# Designing a nanobody against Cas2

The target is the CRISPR-associated endonuclease Cas2 from Pseudomonadota, and the binder is a nanobody.

Target sequence: MAALLVTYDLNSPGQRHADLLEFLKKTFAWAKLSESSYAISTNKTPAQVFAQLKPYIDKNDQIYVLTLNRPYIGQGKKAVNDWLEQHL

Starting nanobody: QVQLVESGGGLVQSGDSLRLSCTASGRTFNLLIMGWYRQAPGKRRELVADILTDGSTIYADSVKGRFTISRDNTKDTVYLQMNSLKPEDTAVYYCNAWDKKSREQYWGKGTQVTVSS

Predicted starting complex, target first:
């Protein structure tokens, strides 16, 4: 299992944003870092995850899938902090 | 701009094989990540297979061992060999190109595959 960051800026979000989030939350263990950034736990590579995300993204969107590793530092909600400690 | 034309769809019976083809024009083919996606009625478009520019492949779990993606850079064409077809494979199959240079993706119009029991 690895932790990945999915971070995005959808140019015209609406239903596409909701559908993207439904997919991520249904498919992976997840933590919400922001409205546009989710950490996920998976055995898939960034390329494999990106291939699954292509139906939700459009020409002018930004989206990146990045591997998360220690060390890290930050602050946020307890549930998110606990998730990061568990999965990184 | 990349233009994508799919062919090879049709009506077949469970257990049959089909081969889909997608020809790309408008950009240098060897810079494109090519893929096949499908959309069944009432469902969202989903990954079937991708083939990267170095020839490495990615498959959805539901098709591993049954489907094979390949590319021919001399014909600017990507193929999807679909063996052991099942009724749940019924969908419109879309060709996808992702251009590594422009970081844009392009979709074909789709070709219908129908698998009867």
């Amino acid at each position: 299992m690895a932790a990945l960051l999915v971070t995005y800026d959808l140019n015209s979000p609406g239903q596409r944003h909701a559908d993207l989030l439904e997919f991520l939350k249904k498919t992976f263990a997840w933590a919400k870092l922001s409205e546009s950034s989710y950490a996920i736990s998976t055995n898939k590579t960034p390329a494999q995850v990106f291939a699954q995300l292509k139906p939700y993204i459009d020409k002018n969107d930004q989206i990146y899938v990045l591997t998360l590793n220690r060390p890290y530092i930050g602050q946020g909600k307890k549930a998110v902090n606990d998730w990061l400690e568990q999965h990184l | 701009q990349v233009q994508l034309v799919e062919s090879g769809g049709g009506l077949v019976q469970s257990g049959d094989s089909l081969r889909l083809s997608c020809t790309a024009s408008g950009r240098t083919f060897n810079l494109l990540i090519m893929g096949w996606y499908r959309q069944a009625p009432g469902k969202r478009r989903e990954l079937v297979a991708d083939i990267l520019t170095d020839g490495s492949t990615i498959y959805a779990d539901s098709v591993k061992g049954r489907f094979t993606i390949s590319r021919d850079n001399t014909k600017d064409t990507v193929y999807l060999q679909m063996n052991s077809l099942k009724p749940e494979d019924t969908a419109v199959y879309y060709c996808n190109a992702w251009d590594k240079k422009s970081r844009e993706q392009y979709w074909g119009k789709g070709t219908q595959v129908t698998v009867s029991s």

All structures and changes in binding described here are computed, not measured. Numbering is sequential along each chain rather than following an antibody scheme. Target residues are labelled as such; all others belong to the nanobody.

The starting design lies against a largely helical surface. In the framework, Y37 hydrogen-bonds to the backbone of target A51 and rests on target K54 and P55. L47 covers target A51 and Q52, while R44 forms a salt bridge with target D19 and touches target Y56.

In CDR2, D50 forms a salt bridge with target K54, and I58 meets target A47 and Q48. In CDR3, W98 lies against target F50 and K54, and Q105 hydrogen-bonds to the backbone of target K54 and I57.

Each candidate is built from the best design so far, called the baseline, and compared with it.

## CDR3 and its neighbours

Candidate 1 is N96→K + E104→D, both in CDR3. N96 grazes target K54, and E104 has no lasting contact. Which is predicted to bind more strongly, candidate or baseline?

Result: The baseline, by a wide margin. The candidate has no reliable pose. A lysine beside target K54 could cause repulsion, though the substitutions are not tested separately.

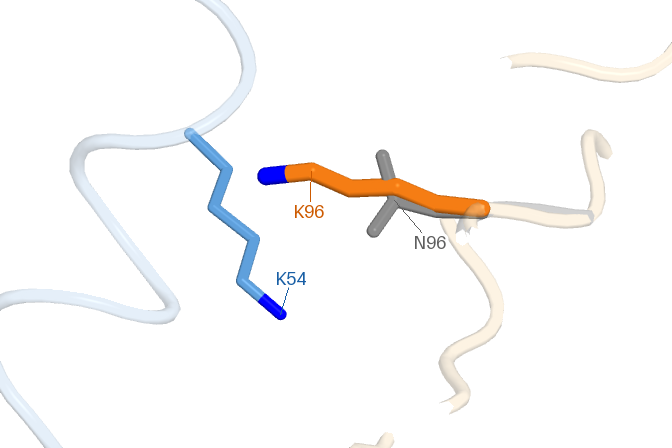
N96→K beside target K54, overlaid on the baseline pose, with the old side chain gray, the new one orange and the target blue. Only one of the repeated predictions is pictured each time, with dashes for its possible hydrogen bonds; the text goes by what most predictions agree on, which may be fewer bonds.

Candidate 2 is I58→L + N96→D + E104→G. I58 rests on target A47 and Q48, N96 brushes target K54, and E104 has no stable partner. Where does it land relative to the baseline?

Result: Far below in predicted binding, with no dependable pose. Leucine changes the branching at a packed position and glycine may loosen CDR3, but the cause remains open.

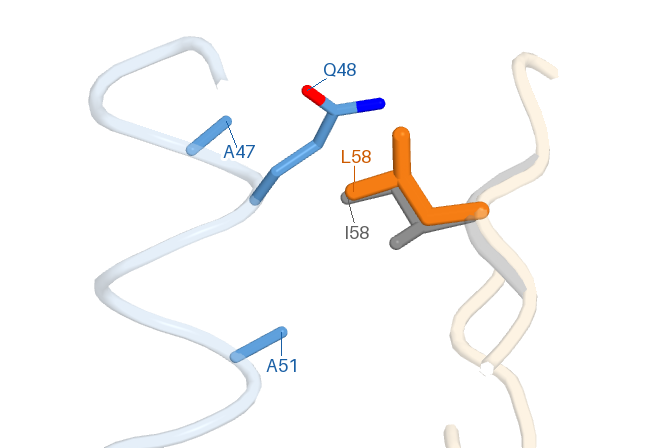
I58→L with target A47, Q48 and A51, overlaid on the baseline pose.

Candidate 3 is W98→H + E104→D + Q105→L. W98 lies on target F50 and K54, E104 has no lasting contact, and Q105 bonds to the backbone of target K54 and I57. How does binding change?

Result: Predicted binding stays about the same, and the baseline is kept. H98 retains only target F50, D104 finds no partner, and L105 replaces the hydrogen bonds with packing on the same residues. New contacts, Y37 against target A51 and framework W107 against target K54, may offset the losses.

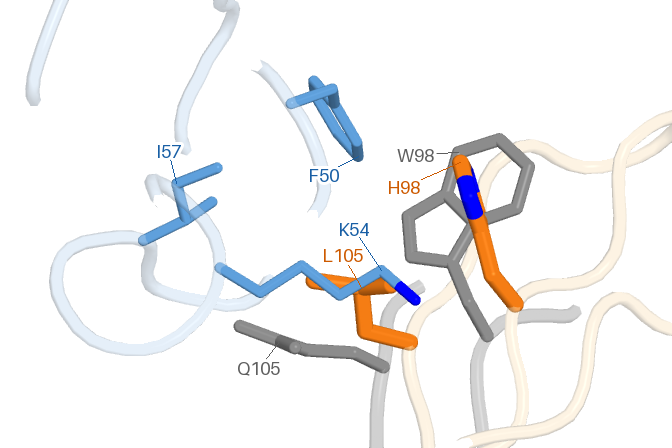
Q105→L and W98→H with target F50, K54 and I57.

Candidate 4 is R103→Y + E104→D. Neither original CDR3 residue holds a steady contact with the target. In which direction, if any, does binding move?

Result: Upward in the prediction, and this becomes the baseline. Both new residues lie against K59 in a target loop, D104 forms a salt bridge with it, and W107 settles on target P55. Replacing a positive arginine with a ring plausibly suits the lysine's hydrocarbon stem while the aspartate meets its charge. The credit belongs to the pair.

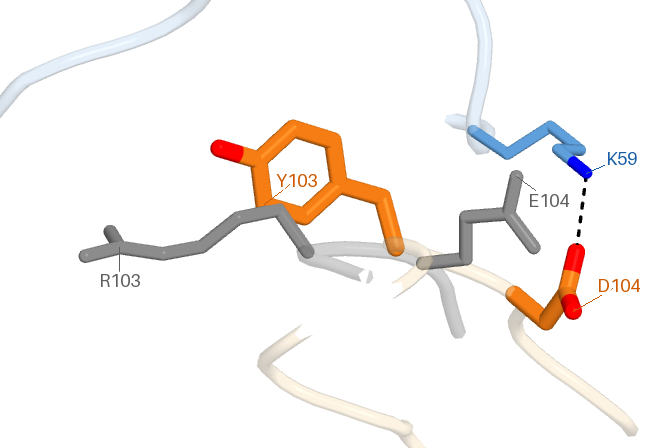
E104→D and R103→Y with target K59.

## Across the three CDRs

Candidate 5 is L32→P. L32, in CDR1, makes no regular contact with the target. What word describes the consequence for binding?

Result: Decline, and a steep one in the model. P32 makes no steady contact either, but the pose shifts. I33 moves against target F50, A51 and K54, while Y37 loses its backbone hydrogen bond and its packing on target K54, and R44 loses packing on target D19. Proline's constrained backbone may reshape CDR1.

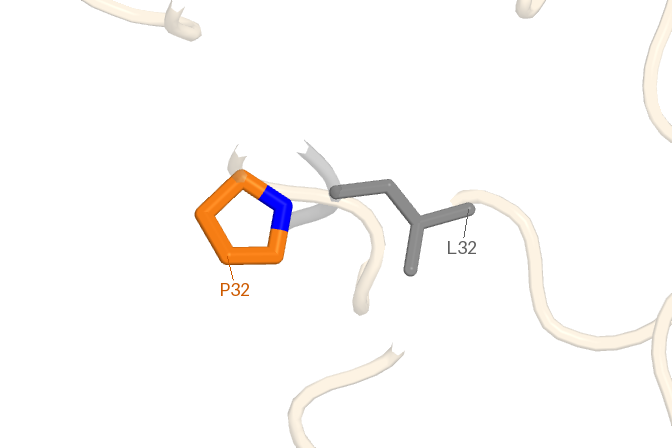
L32→P, with the earlier nanobody overlaid on the candidate's pose.

Candidate 6 is I58→T + N96→S + D104→S. I58 covers target A47 and Q48, N96 skims target K54, and D104 forms the salt bridge with target K59. How does it rank against the baseline?

Result: The baseline is predicted to bind far more strongly, and the candidate cannot be placed with confidence. Threonine offers less hydrophobic surface and S104 has no charge, so several losses may combine.

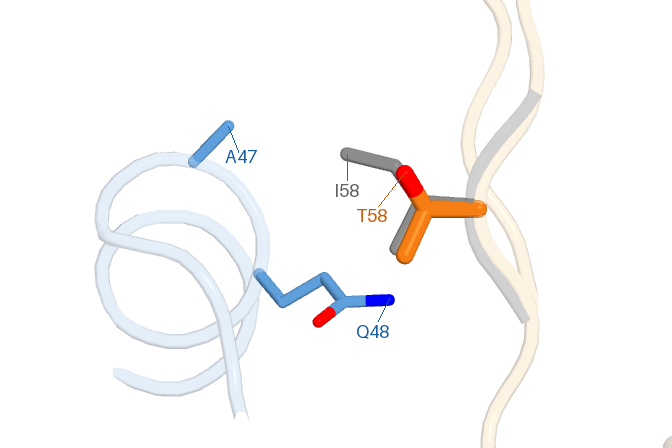
I58→T with target A47 and Q48, overlaid on the baseline pose.

Candidate 7 is Y103→F, which removes the hydroxyl from the ring resting on target K59. Does it land above, below or level with the baseline?

Result: Far below in computed binding. F103 only grazes target K59, D104 loses its packing there, and W107 leaves target P55. The hydroxyl seems to help seat this stretch of CDR3, although no hydrogen bond is seen that would explain how.

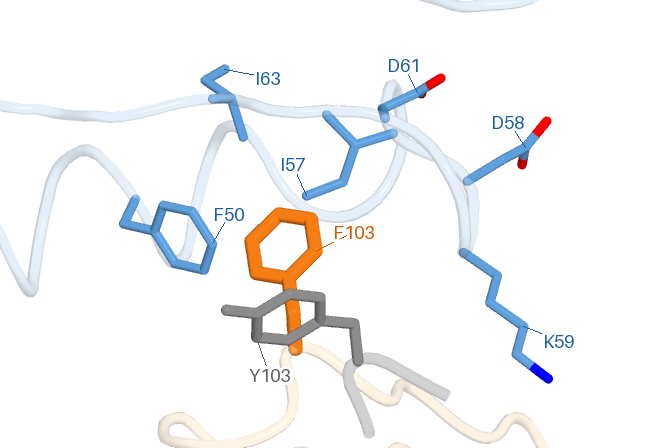
Y103→F with target F50, I57, D58, K59, D61 and I63.

Candidate 8 is W98→Y, changing the ring that lies against target F50 and K54. What does it do to binding?

Result: It boosts predicted binding and is carried forward. Y98 touches the same two residues. The smaller ring may fit more comfortably, but the contacts alone do not explain the gain.

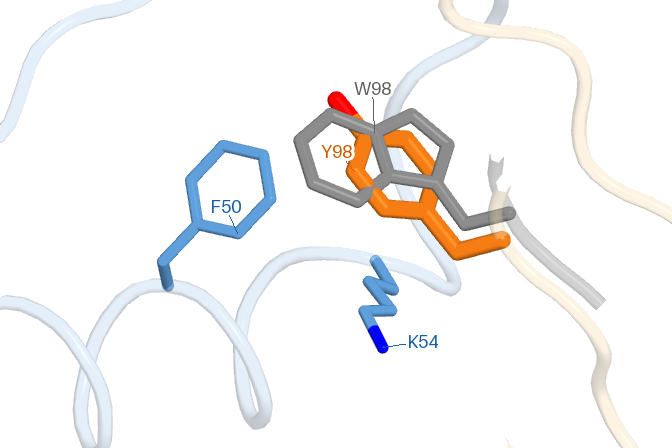
W98→Y with target F50 and K54.

## CDR3 near target K59

Candidate 9 is N96→K + Y103→F. N96 lightly touches target K54, and Y103 leans on target K59. Which way, if any, does binding go?

Result: Sharply downward in the prediction, with no trustworthy pose. F103 is already costly alone in candidate 7, so the lysine's share is unknown.

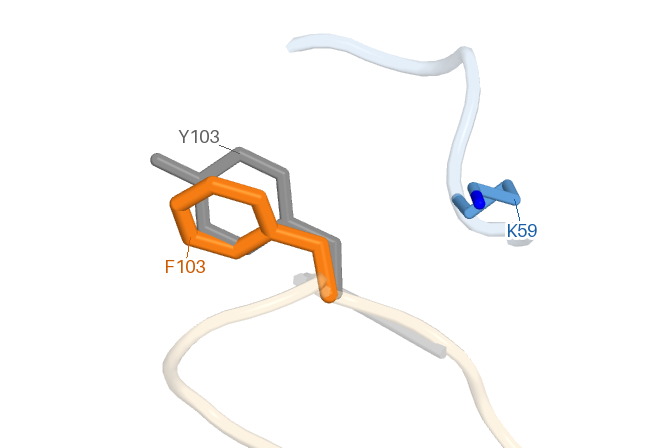
Y103→F with target K59, overlaid on the baseline pose.

Candidate 10 is S102→T. S102, in CDR3, just reaches target K59. What is the effect on binding?

Result: None to speak of in the model, so S102 stays. T102 makes the same faint contact, suggesting there is room for an extra methyl group but little to gain from it.

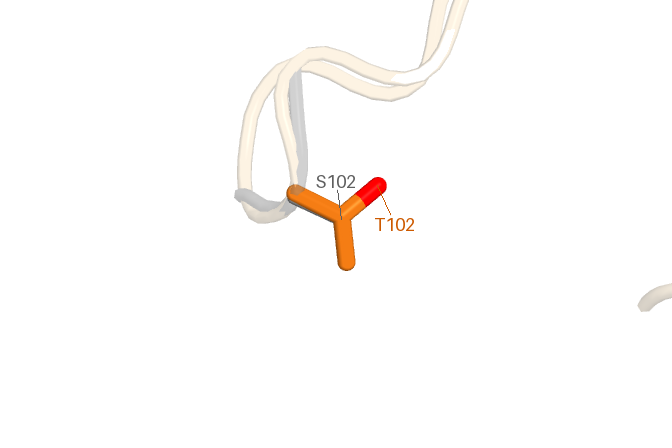
The S102→T substitution in close-up.

Candidate 11 is S102→Q, at the same position on the fringe of target K59. Which binds more strongly, candidate or baseline?

Result: The baseline is expected to be much stronger. Q102 has no steady contact, Y103 and the D104 salt bridge disengage from target K59, and W107 leaves target P55. N96 gains a hydrogen bond to target K54. Given the tolerance for threonine, a longer side chain may disturb the loop's shape.

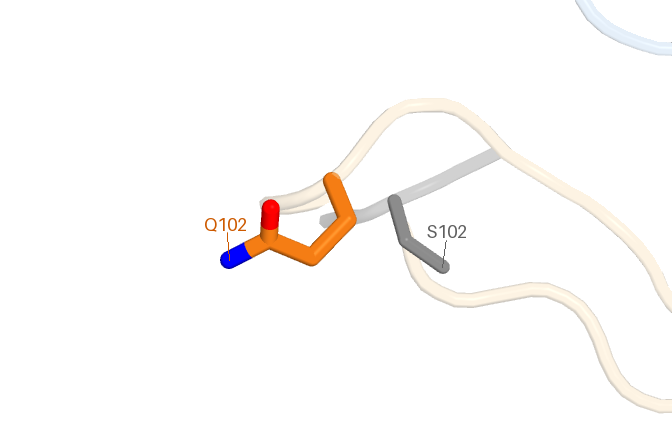
The S102→Q substitution in close-up.

## Around target K54 and its neighbours

Candidate 12 is D50→T + N96→D. D50 touches target A51 and forms a salt bridge with target K54, which N96 only brushes. Where does it fall relative to the baseline?

Result: Far below in predicted binding. D96 takes over the salt bridge, but T50 scarcely reaches target A51 and Q105 loses both backbone hydrogen bonds. The position of the acid appears to matter as well as its charge.

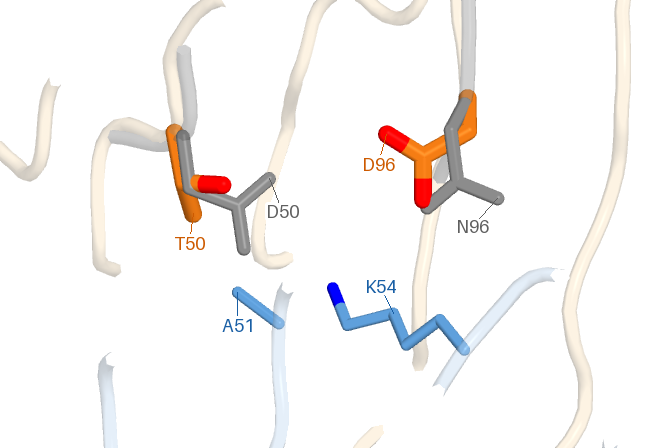
D50→T and N96→D with target A51 and K54.

Candidate 13 is Y98→M + Y103→Q. Y98 rests on target F50 and K54, and Y103 on target K59. How is binding affected?

Result: It erodes predicted binding. M98 keeps only target F50, and Q103 skims target K59 and Y64. I58 gains target A51, but the D104 salt bridge and W107's contact with target P55 disappear. Flexible chains probably support the lysines less well than flat rings do.

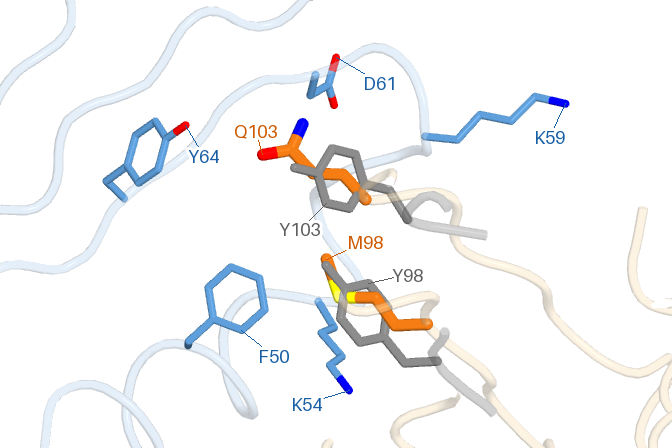
Y98→M and Y103→Q with target F50, K54, K59, D61 and Y64.

Candidate 14 is N96→Y + Y98→F. N96 lies at the edge of target K54, and Y98 covers target F50 and K54. What is the direction of any change?

Result: Steeply downward for modelled binding, with no reliable pose. Either added bulk at 96 or the missing hydroxyl at 98 could be responsible.

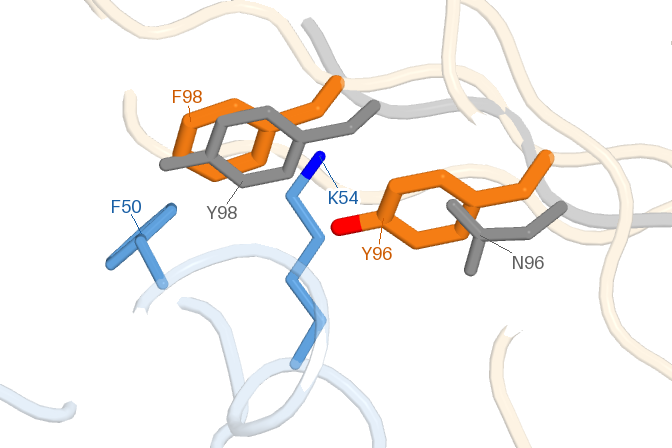
Y98→F and N96→Y with target F50 and K54.

Candidate 15 is I33→V + Y103→R. I33, in CDR1, grazes target K54, and Y103 lies against target K59. What verdict sums up the effect?

Result: Decline, predicted to be large, and the pose is uncertain. Arginine returns a positive charge near target K59, a plausible penalty, though V33 may contribute.

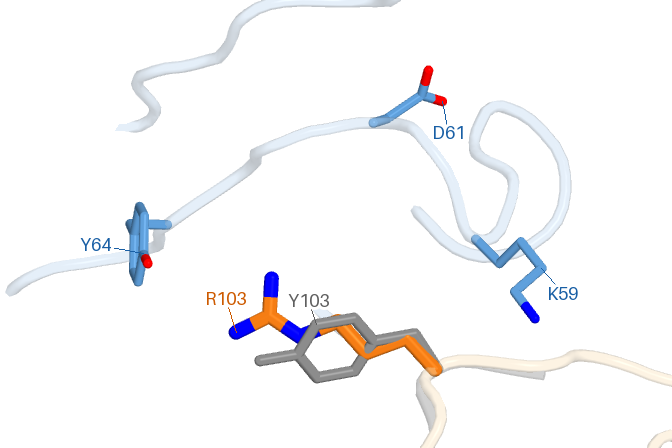
Y103→R with target K59, D61 and Y64, overlaid on the baseline pose.

Candidate 16 is Y103→H + D104→N. Both current residues engage target K59, through packing and a salt bridge respectively. How do candidate and baseline rank?

Result: The baseline is predicted to be stronger. Both new residues make only glancing contact with target K59, and W107 loses target P55. A smaller ring and a neutral amide seem unable to hold the lysine as well.

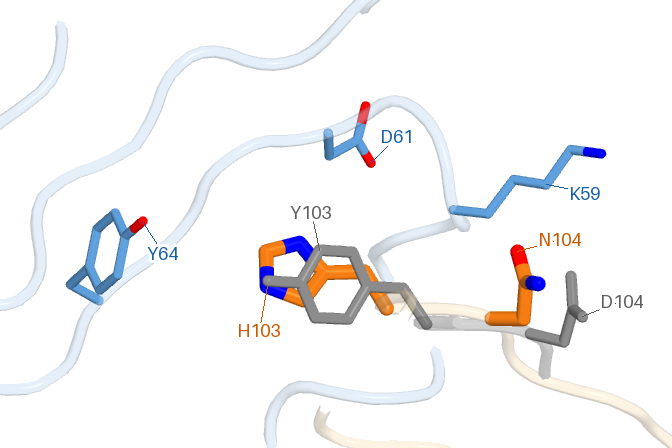
Y103→H and D104→N with target K59, D61 and Y64.

Candidate 17 is I58→L + Y98→N. I58 sits on target A47 and Q48, and Y98 on target F50 and K54. Where does this pair land?

Result: Far below the baseline in the prediction, without a credible pose. Asparagine gives up the aromatic surface and leucine may fit the helix differently, but their effects cannot be separated.

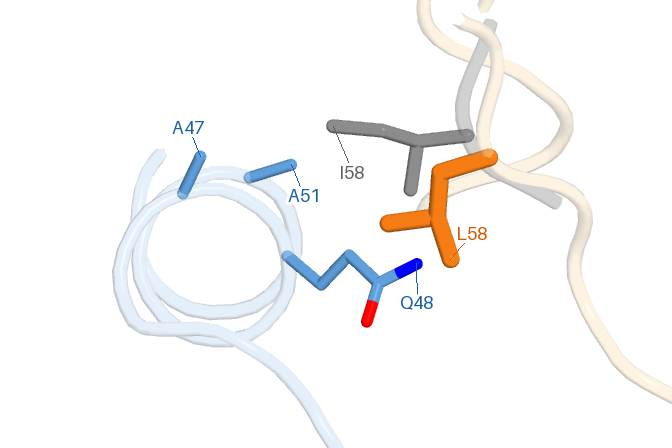
I58→L with target A47, Q48 and A51.

Candidate 18 is I33→Q + K100→E + K101→E. I33 lightly touches target K54, while the two CDR3 lysines have no lasting contacts. What happens to binding?

Result: Predicted binding improves, and this becomes the baseline. Q33 hydrogen-bonds to target K54, and I58 extends onto target A51. The glutamates have no steady partners, but may make CDR3 more compatible with the target's lysines. No single substitution can claim the gain.

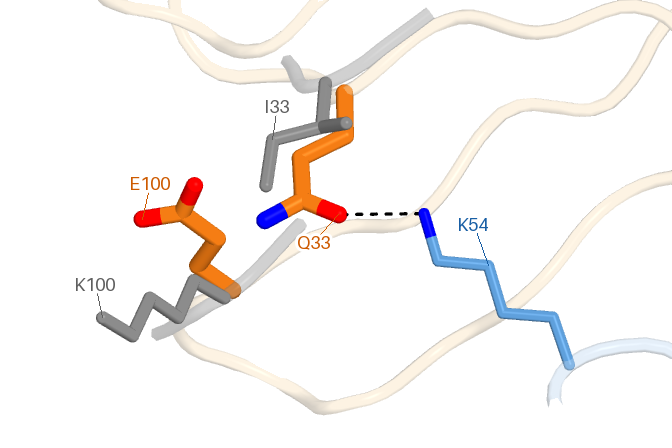
I33→Q and K100→E with target K54.

## The whole interface

Candidate 18 is the best design overall, with a confidently modelled interface and predicted binding far stronger than at the start. It carries I33→Q + W98→Y + K100→E + K101→E + R103→Y + E104→D.

Final nanobody: QVQLVESGGGLVQSGDSLRLSCTASGRTFNLLQMGWYRQAPGKRRELVADILTDGSTIYADSVKGRFTISRDNTKDTVYLQMNSLKPEDTAVYYCNAYDEESYDQYWGKGTQVTVSS

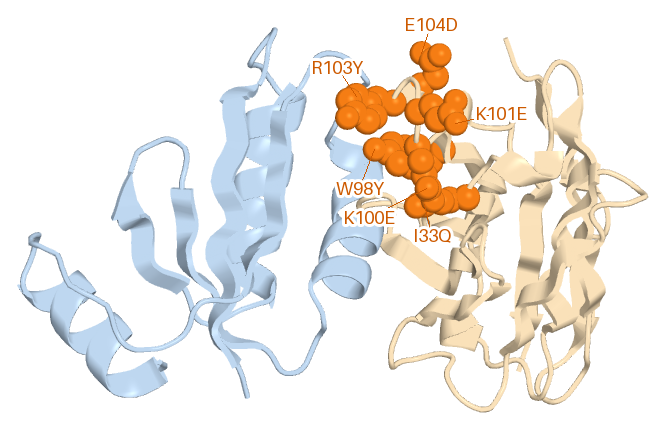
The final complex, with the target pale blue, the nanobody pale orange and side chains that differ from the start as orange spheres.

The predictions favor a binder that surrounds two target lysines with aromatic and acidic or polar side chains. At target K54, that means an acid at 50, tyrosine at 98, which also covers target F50, and a hydrogen-bonding Q33, though the last is never tested alone. At target K59, they favor Y103 with its hydroxyl, an acidic D104 and a small residue at 102. Q105 bonds to the nearby target backbone, but appears replaceable in at least one combination.

Y37, L47, I58 and W107 supply aromatic and hydrophobic packing along the helical surface from target A47 to P55. R44 forms salt bridges with target D19 and E22, and D61 forms one with target K44, although K64 puts a like charge close to that lysine.

The predictions argue against proline at 32, glutamine at 102, phenylalanine at 103 and moving the acid from 50 to 96. They also suggest caution with positive charges near the two central lysines and with replacing N96 or I58, although that evidence comes only from combined substitutions.